# Varying a nanobody against a peptidase M56 domain-containing protein

The target was a peptidase M56 domain-containing protein from Weeksellaceae.

Target sequence: MIIIWQWLLKNTKISGITLYPFILLRSPELRRNRILLNHEKIHLRQQLELLIVLFYVWYILEYLYWYLRLGNAHRAYQSISFEREAFSYEHDFNYLRKRKIWGFRKFIGKQAGA

Starting nanobody, numbered sequentially along the chain: DVQLVESGGGLVQPGGSLRLSCAASGFTSDISSLSWFRQAPGKEREFIGAISLYVDETYYADSEKGRFTISRDNSKNTLYLQMNSLRPEDTAVYYCAARRYSGYDYDYYYLYWGQGTLVTVSS

This is the structural model for those sequences.
């Protein structure tokens, strides 16, 4: 379900965020950004598979792991397995129909840009 | 930053073929994908296809399967779009775009854009 929530997101650089079962967009024109929507729908599937709470716990722990190892917030974000899956398949509009459960796992432990 | 330069556009007869090139330069280490878009006069920019650099797979819009082929020359950091069986409705400005591993800049479809190359299909 897609919700336009400009008040929450207008003061951030975040154009879209996934909070199961919702995809929150910063502005209405982003509804036509099919790549952004597919990226966030991949996150919906990840959140469902990990019962939402486990997704966020895992996300934060991976972020901290990479941040401590790399010393750079941006590269730590880029190295999170959930984000690497979403960025890798955001152009594949049929990916979610063929995605295997826990599809992010092949990205675990792999640094972005390696 | 990443710089993208498209080339290979021009006038071609219906049924003809054309190959577009997109040269990527600058800091390319954090690029997640390279893609082709087009924009016909009076229409919105349309996704054609992309190559995901991490998994090295190509993806095509459903409407463009079969006539267009995307390829990449890894040694030259160059993206290609081979267009066959061209029709007058393929007349558009064709853009190359690069997607960074970044969740911060989703505006304008979160891409770095080239300036575009015009393709005209007319008899």
């Amino acid at each position: 379900m897609i919700i336009i929530w400009q008040w929450l997101l207008k003061n951030t650089k975040i154009s879209g965020i996934t909070l199961y079962p919702f995809i929150l967009l910063r502005s209405p024109e982003l509804r036509r950004n099919r790549i952004l929507l597919n990226h966030e729908k991949i996150h919906l599937r990840q959140q469902l598979e990990l019962l939402i709470v486990l997704f966020y716990v895992w996300y934060i722990l991976e972020y901290l792991y990479w941040y401590l190892r790399l010393g750079n917030a941006h590269r730590a974000y880029q190295s999170i397995s959930f984000e690497r899956e979403a960025f890798s398949y955001e152009h594949d509009f049929n990916y979610l129909r063929k995605r295997k459960i826990w599809g992010f796992r092949k990205f675990i432990g792999k640094q972005a840009g390696a | 930053d990443v710089q993208l330069v498209e080339s290979g556009g021009g006038l071609v007869q219906p049924g003809g073929s054309l190959r577009l090139s997109c040269a990527a330069s600058g800091f390319t280490s954090d690029i997640s994908s390279l893609s082709w878009f087009r924009q016909a006069p009076g229409k919105e920019r349309e996704f054609i296809g992309a190559i995901s650099l991490y998994v090295d797979e190509t993806y095509y819009a459903d409407s463009e399967k079969g006539r267009f082929t995307i390829s990449r020359d890894n040694s030259k950091n160059t993206l290609y779009l081979q267009m066959n069986s061209l029709r007058p409705e393929d007349t558009a400005v064709y853009y190359c775009a690069a997607r960074r591993y970044s969740g911060y800049d989703y505006d304008y479809y979160y891409l770095y854009w080239g300036q575009g190359t015009l393709v005209t299909v007319s008899s």

All structures and outcomes below were predicted by a model, and none was measured.

## Step 1: R99Y and Y106V

In the binder's CDR3 loop, R99 lay against target F87 and formed a salt bridge with target E90, while Y106 touched target L36 and hydrogen-bonded to target S15 and H39. For R99Y with Y106V, the predicted verdict was unfavorable. The variant could not be placed reliably, and neither mutation could be blamed alone. The starting design remained the parent, the best design so far.

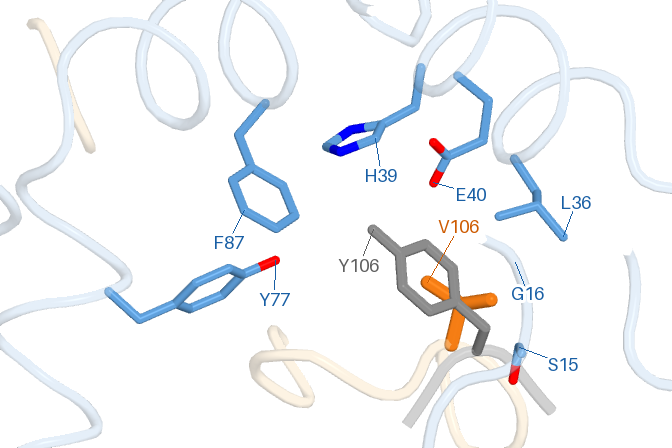
Y106V near target S15, L36 and H39, with the old side chain gray, the new one orange and target residues blue. In every panel, a dashed line is a polar contact in that particular model; the text follows the consensus of the predictions, so the two can differ.

## Step 2: R100D and Y104F

Also in CDR3, R100 only grazed target F87, and Y104 rested on target K13. R100D with Y104F was predicted to be neutral for binding, and the parent was kept. The pose was uncertain, but the tie suggested that neither the arginine's charge nor the tyrosine's hydroxyl was essential.

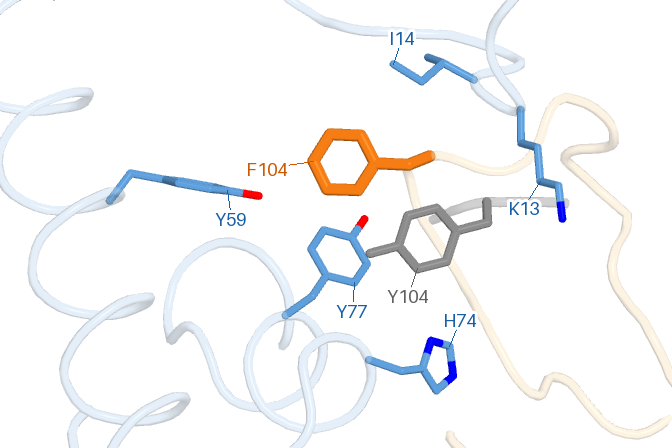
Y104F near target K13, I14 and Y77.

## Step 3: Y101F and G103S

Y101 in CDR3 lay against target Q78 and F87, and the G103 backbone hydrogen-bonded to target Y77. Modelled binding under Y101F and G103S was preserved, and the pair was not adopted. F101 kept the packing and made a backbone hydrogen bond to target Q78, whereas S103 lost the bond to Y77. A gain and a loss may have cancelled.

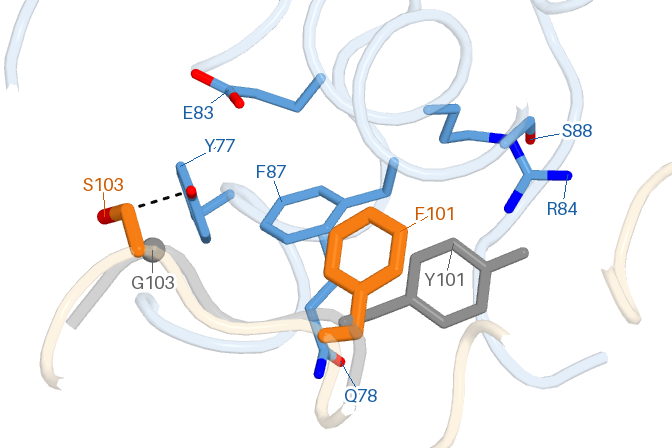
Y101F and G103S near target Y77, Q78 and F87.

## Step 4: R99T

R99T put a short, neutral side chain in place of the arginine that met target F87 and E90. Carrying it, the binder formed a weaker predicted interaction than the parent did. No dependable pose emerged, but threonine could not have replaced the salt bridge, a likely reason for the loss.

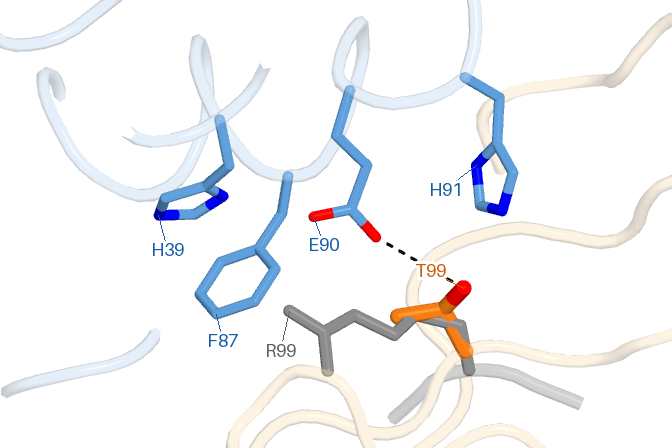
R99T near target F87, E90 and H91.

## Step 5: E57L and Y59Q

In CDR2, E57 brushed target Y89, and Y59 lay against target H91 and D92. With E57L and Y59Q, the binder was expected to grip the target less well. Its contacts were unresolved; losing the aromatic ring was a plausible cause, though E57L may have contributed.

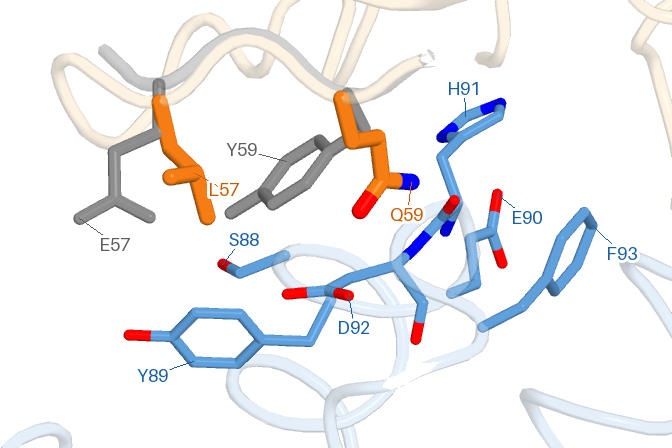
E57L and Y59Q laid onto the parent's pose, near target Y89, H91 and D92.

## Step 6: D107N

D107N removed the charge from a CDR3 residue that hydrogen-bonded to target S15 and formed a salt bridge with target R26. It made no appreciable difference to computed complex formation, so the parent stood. N107 held no lasting contact with the target, which implied that the aspartate's bonds had added little.

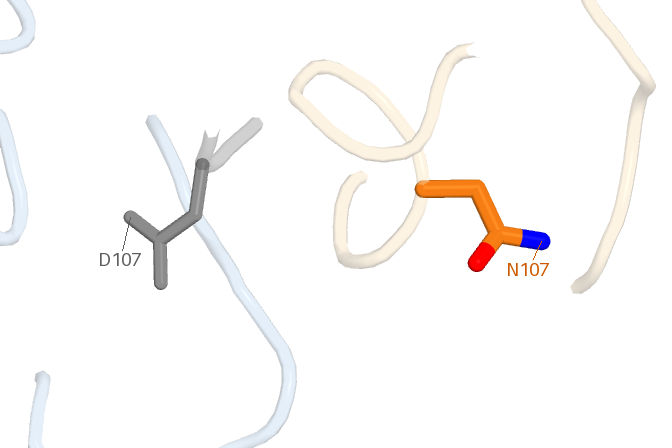
D107N with the parent laid onto the new pose and no target residue close enough to draw.

## Step 7: S52K and D107W

S52 in CDR2 hydrogen-bonded to the backbone of target S88, while D107 engaged target S15 and R26. For S52K with D107W, the modelled verdict was unfavorable, and no trustworthy pose was found. Lysine may have been too long for the serine's place, although the bulky tryptophan could also have been responsible.

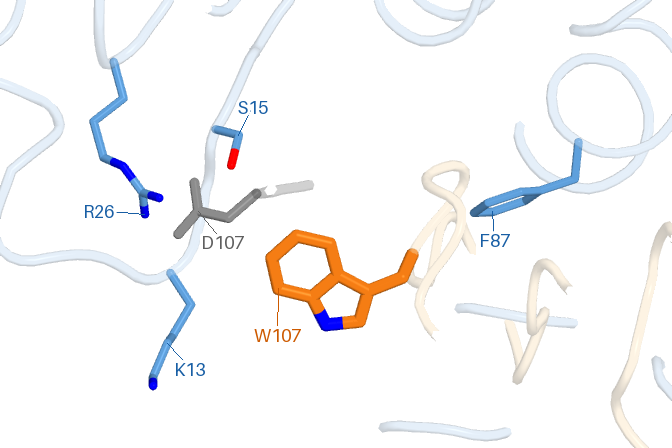
D107W laid onto the parent's pose, near target K13, S15 and R26.

## Step 8: R99K

R99K kept the positive charge that faced target E90, beside target F87. It was predicted to be unfavorable for binding. The lysine's contacts could not be established, but charge alone appeared insufficient: arginine's reach and flat guanidinium group probably mattered too.

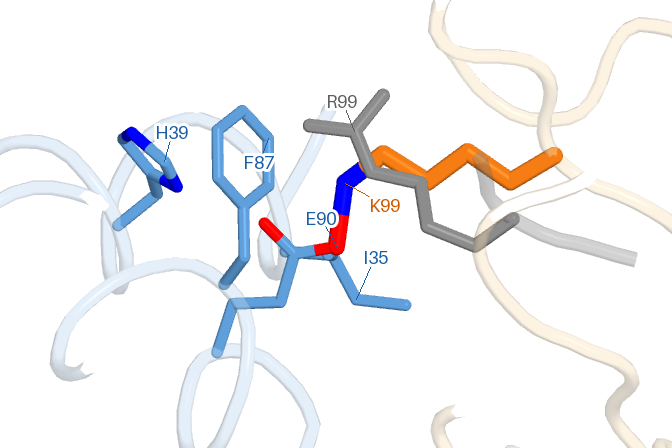
R99K near target H39, F87 and E90.

## Step 9: Y59W and Y104R

Binder Y59 leaned on target H91 and D92, and binder Y104 on target K13. Predicted binding under Y59W and Y104R was impaired, and the pose was uncertain. Tryptophan may have crowded its site, or arginine may have been repelled by the target's lysine.

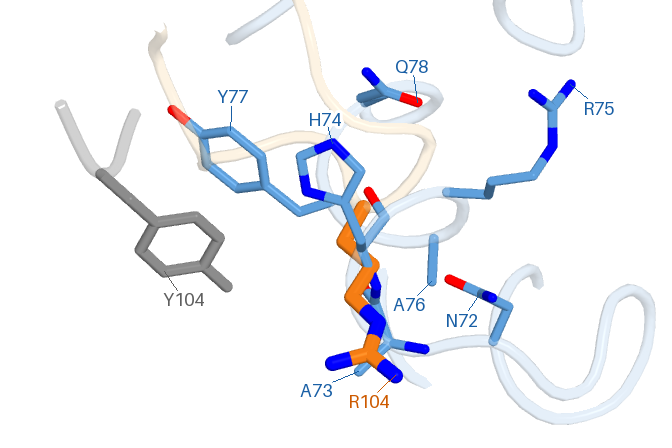
Y104R laid onto the parent's pose, near target H74, R75 and Y77.

## Step 10: Y101K

Y101K replaced the ring that met target Q78 and F87 with a flexible, charged chain. Carrying it, the binder made a weaker modelled interaction than the parent. No reliable contacts were obtained, but lysine probably covered F87 poorly and brought a like charge toward target R84.

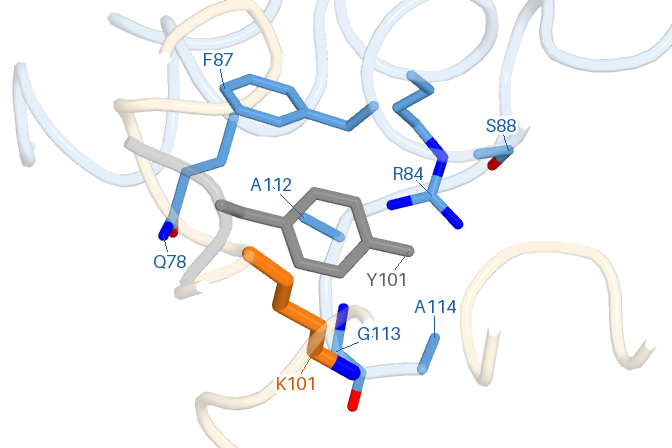
Y101K laid onto the parent's pose, near target Q78, R84 and F87.

## Step 11: E57D and Y101W

Binder E57 scarcely reached target Y89, whereas Y101 sat against target Q78 and F87. With E57D and Y101W, the binder's predicted grip was worse. The geometry was unresolved and the mutations were not separated, but an oversized ring at 101 seemed the likelier cause.

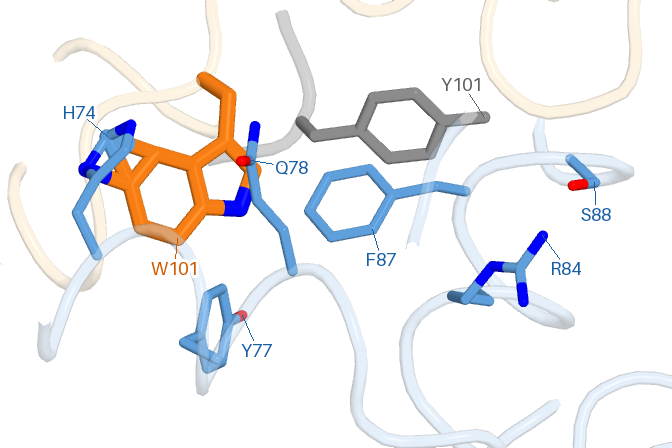
Y101W near target Q78, R84 and F87.

## Step 12: Y106F

Y106F removed the hydroxyl from the tyrosine that touched target S15 and L36 and hydrogen-bonded to target H39. The computed consequence for complex formation was negligible, and the parent was retained. Although the pose was uncertain, the bond to H39 appeared dispensable.

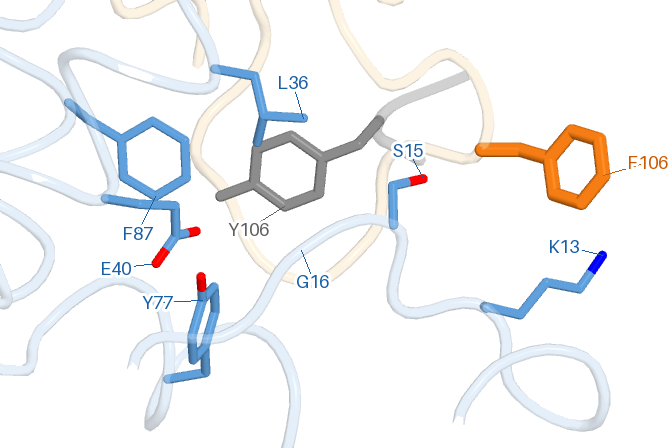
Y106F laid onto the parent's pose, near target S15, L36 and E40.

## Step 13: Y106H

Y106H put a smaller, polar ring at the same site by target S15, L36 and H39. The predicted verdict was neutral, leaving the parent in place. H106 made no persistent contact, while binder Y101 gained packing against target R84. Either the tyrosine had contributed little or the new contact compensated.

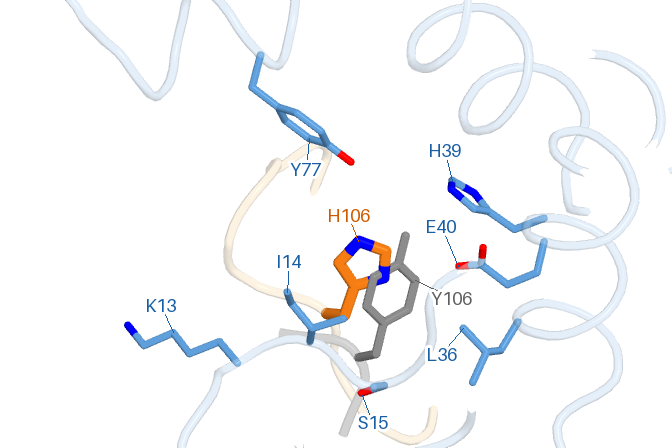
Y106H near target S15, L36 and H39.

## Step 14: Y101R and Y104R

Binder Y101 rested on target Q78 and F87, and binder Y104 on target K13. Y101R with Y104R was computed to be unfavorable for binding and gave no dependable pose. Every variant with a basic residue at either position had fared worse, perhaps through lost ring packing or repulsion from target K13 and R84.

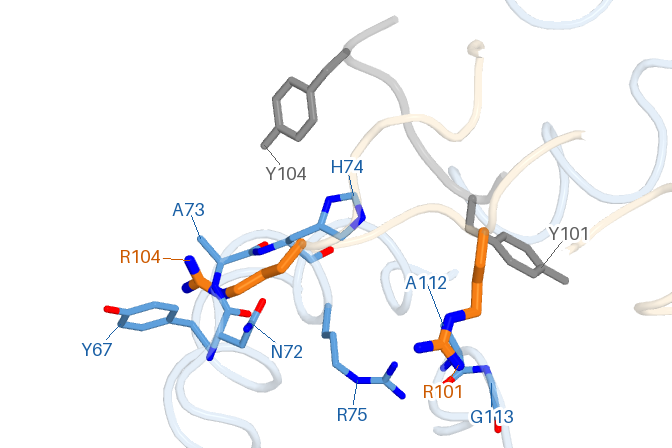
Y101R and Y104R laid onto the parent's pose, near target N72, H74 and R75.

## Step 15: Y54L

Y54 in CDR2 lay against target R84 and F107. Predicted binding under Y54L was improved, and this variant became the parent. L54 packed against target F87 and S88 instead, and binder Y106 gained contact with target K13. The compact, branched leucine probably fitted the helix surface around F87 better than tyrosine had.

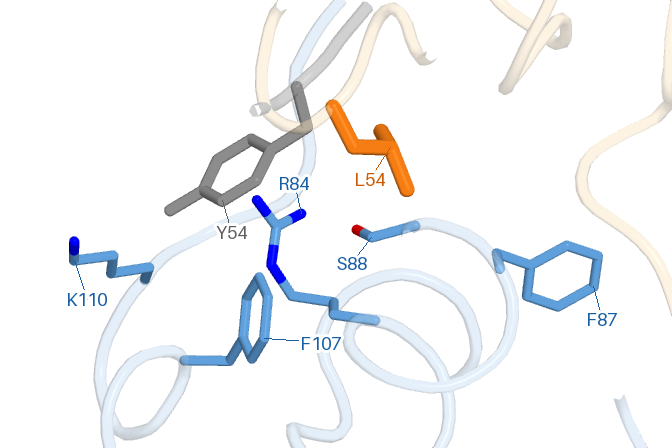
Y54L near target R84, F87, S88 and F107.

## Step 16: Y101F

In the new parent, Y101 touched target Q78 and F87 and hydrogen-bonded to the Q78 backbone. Carrying Y101F, the binder formed a stronger predicted interaction than the parent, and the mutation was kept.

F101 packed against target Y77, E83 and R84 as well as Q78 and F87. Binder L54 also reached target R84, while binder Y109 left target N33. Without its hydroxyl, the ring apparently settled more snugly. In step 3, G103S or the presence of Y54 may have masked this benefit.

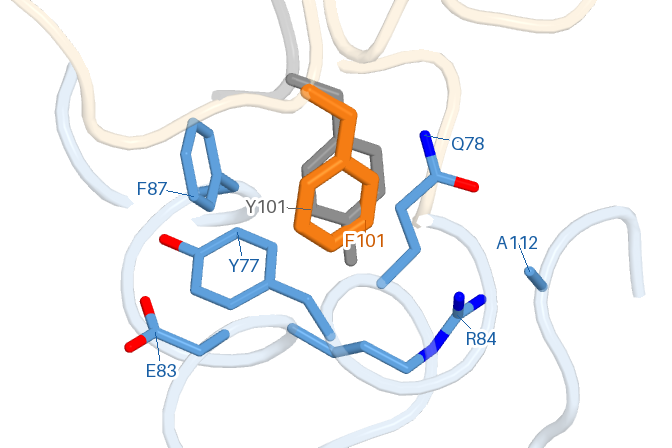
Y101F near target Y77, Q78, E83, R84 and F87.

## Step 17: G103F and L111G

In CDR3, G103 offered a backbone hydrogen bond to target Y77, and L111 had no regular contact with the target. With G103F and L111G, the binder was predicted to grip better, and both were carried forward.

F103 lost the hydrogen bond but packed against target I14 and Y77, while G111 remained out of contact. Burying this nonpolar surface was a plausible source of the gain, though an effect of glycine on the loop's shape could not be excluded.

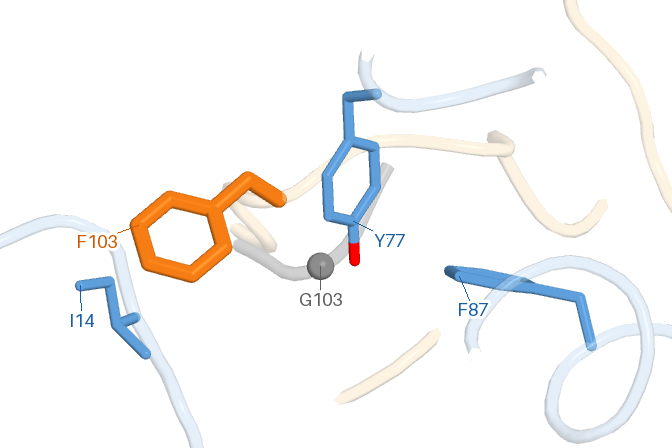
G103F near target I14, Y77 and F87.

## Step 18: Y109F

Y109 in CDR3 now rested on target I35. Y109F left modelled complex formation about the same and was not adopted. F109 touched target I35 and L36, and binder Y110 gained target H91, but framework E44 lost its salt bridge with target R32. These changes may have offset one another.

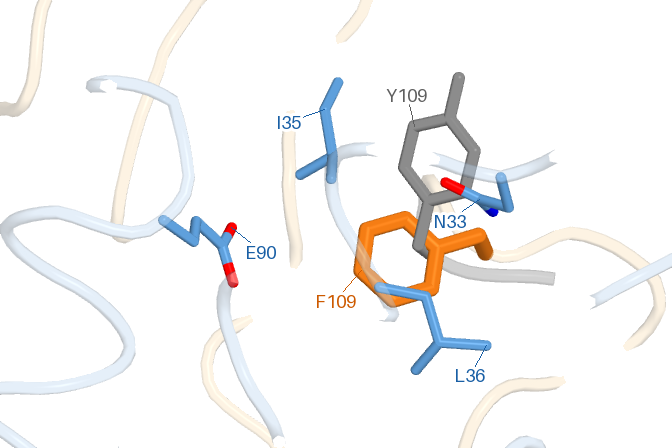
Y109F near target N33, I35 and L36.

## Step 19: S33A and V55I

S33 in CDR1 skimmed target E90 and H91, while V55 in CDR2 sat against target S88, Y89 and F107. For S33A with V55I, the predicted verdict was favorable, and both were kept.

A33 only grazed target H91, and I55 had the same partners as valine. Binder D105 gained packing on target S15, as did binder Y110 on target H91. Hydrogen bonds from binder D30 to target Q78 and from binder S35 to target H91 disappeared, along with the contact of binder Y109 with target I35. Isoleucine may have filled its site more fully, but the contacts did not clearly explain the gain or assign it to either mutation.

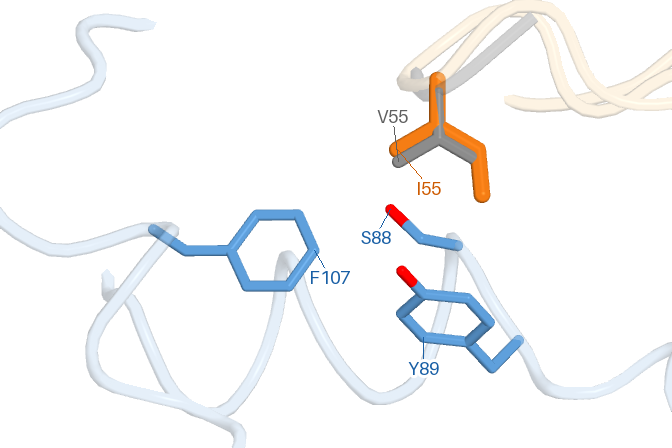
V55I near target S88, Y89 and F107.

## The resulting design

The best design came from step 19 and carried S33A, Y54L, V55I, Y101F, G103F and L111G. Its predicted binding ranked far above that of the start, and its interface was modelled with confidence.

Final sequence: DVQLVESGGGLVQPGGSLRLSCAASGFTSDISALSWFRQAPGKEREFIGAISLLIDETYYADSEKGRFTISRDNSKNTLYLQMNSLRPEDTAVYYCAARRFSFYDYDYYYGYWGQGTLVTVSS

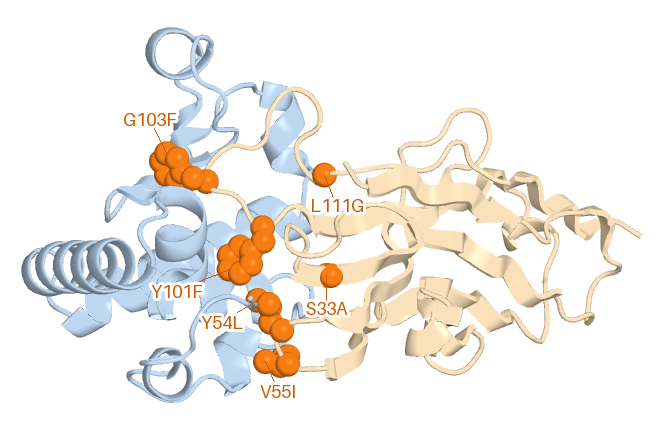
The whole final complex, with the target pale blue, the binder pale orange and side chains that differ from the start as orange spheres.

## What this target wants from a binder

The predictions favored close, nonpolar packing around target F87, supplied by leucine at binder position 54 and phenylalanine at 101. They also favored arginine at 99, which lay against F87 and paired with target E90. Phenylalanine at 103, against target I14 and Y77, and isoleucine at 55, against target Y89 and F107, belonged to favorable pairs but were never tested alone.

Binder S52 kept its bond to the target S88 backbone, and binder F47, A50, Y59 and Y110 surrounded target H91. Paired mutations that altered S52 or Y59 fared worse, which tentatively favored keeping serine and tyrosine there. The charge of binder D107 and the hydroxyls of binder Y104, Y106 and Y109 appeared to matter little.

The predictions argued against replacing binder R99, even with lysine, and against lysine at 101. On the weaker evidence of paired mutations, they also disfavored arginine or tryptophan at 101 and arginine at 104.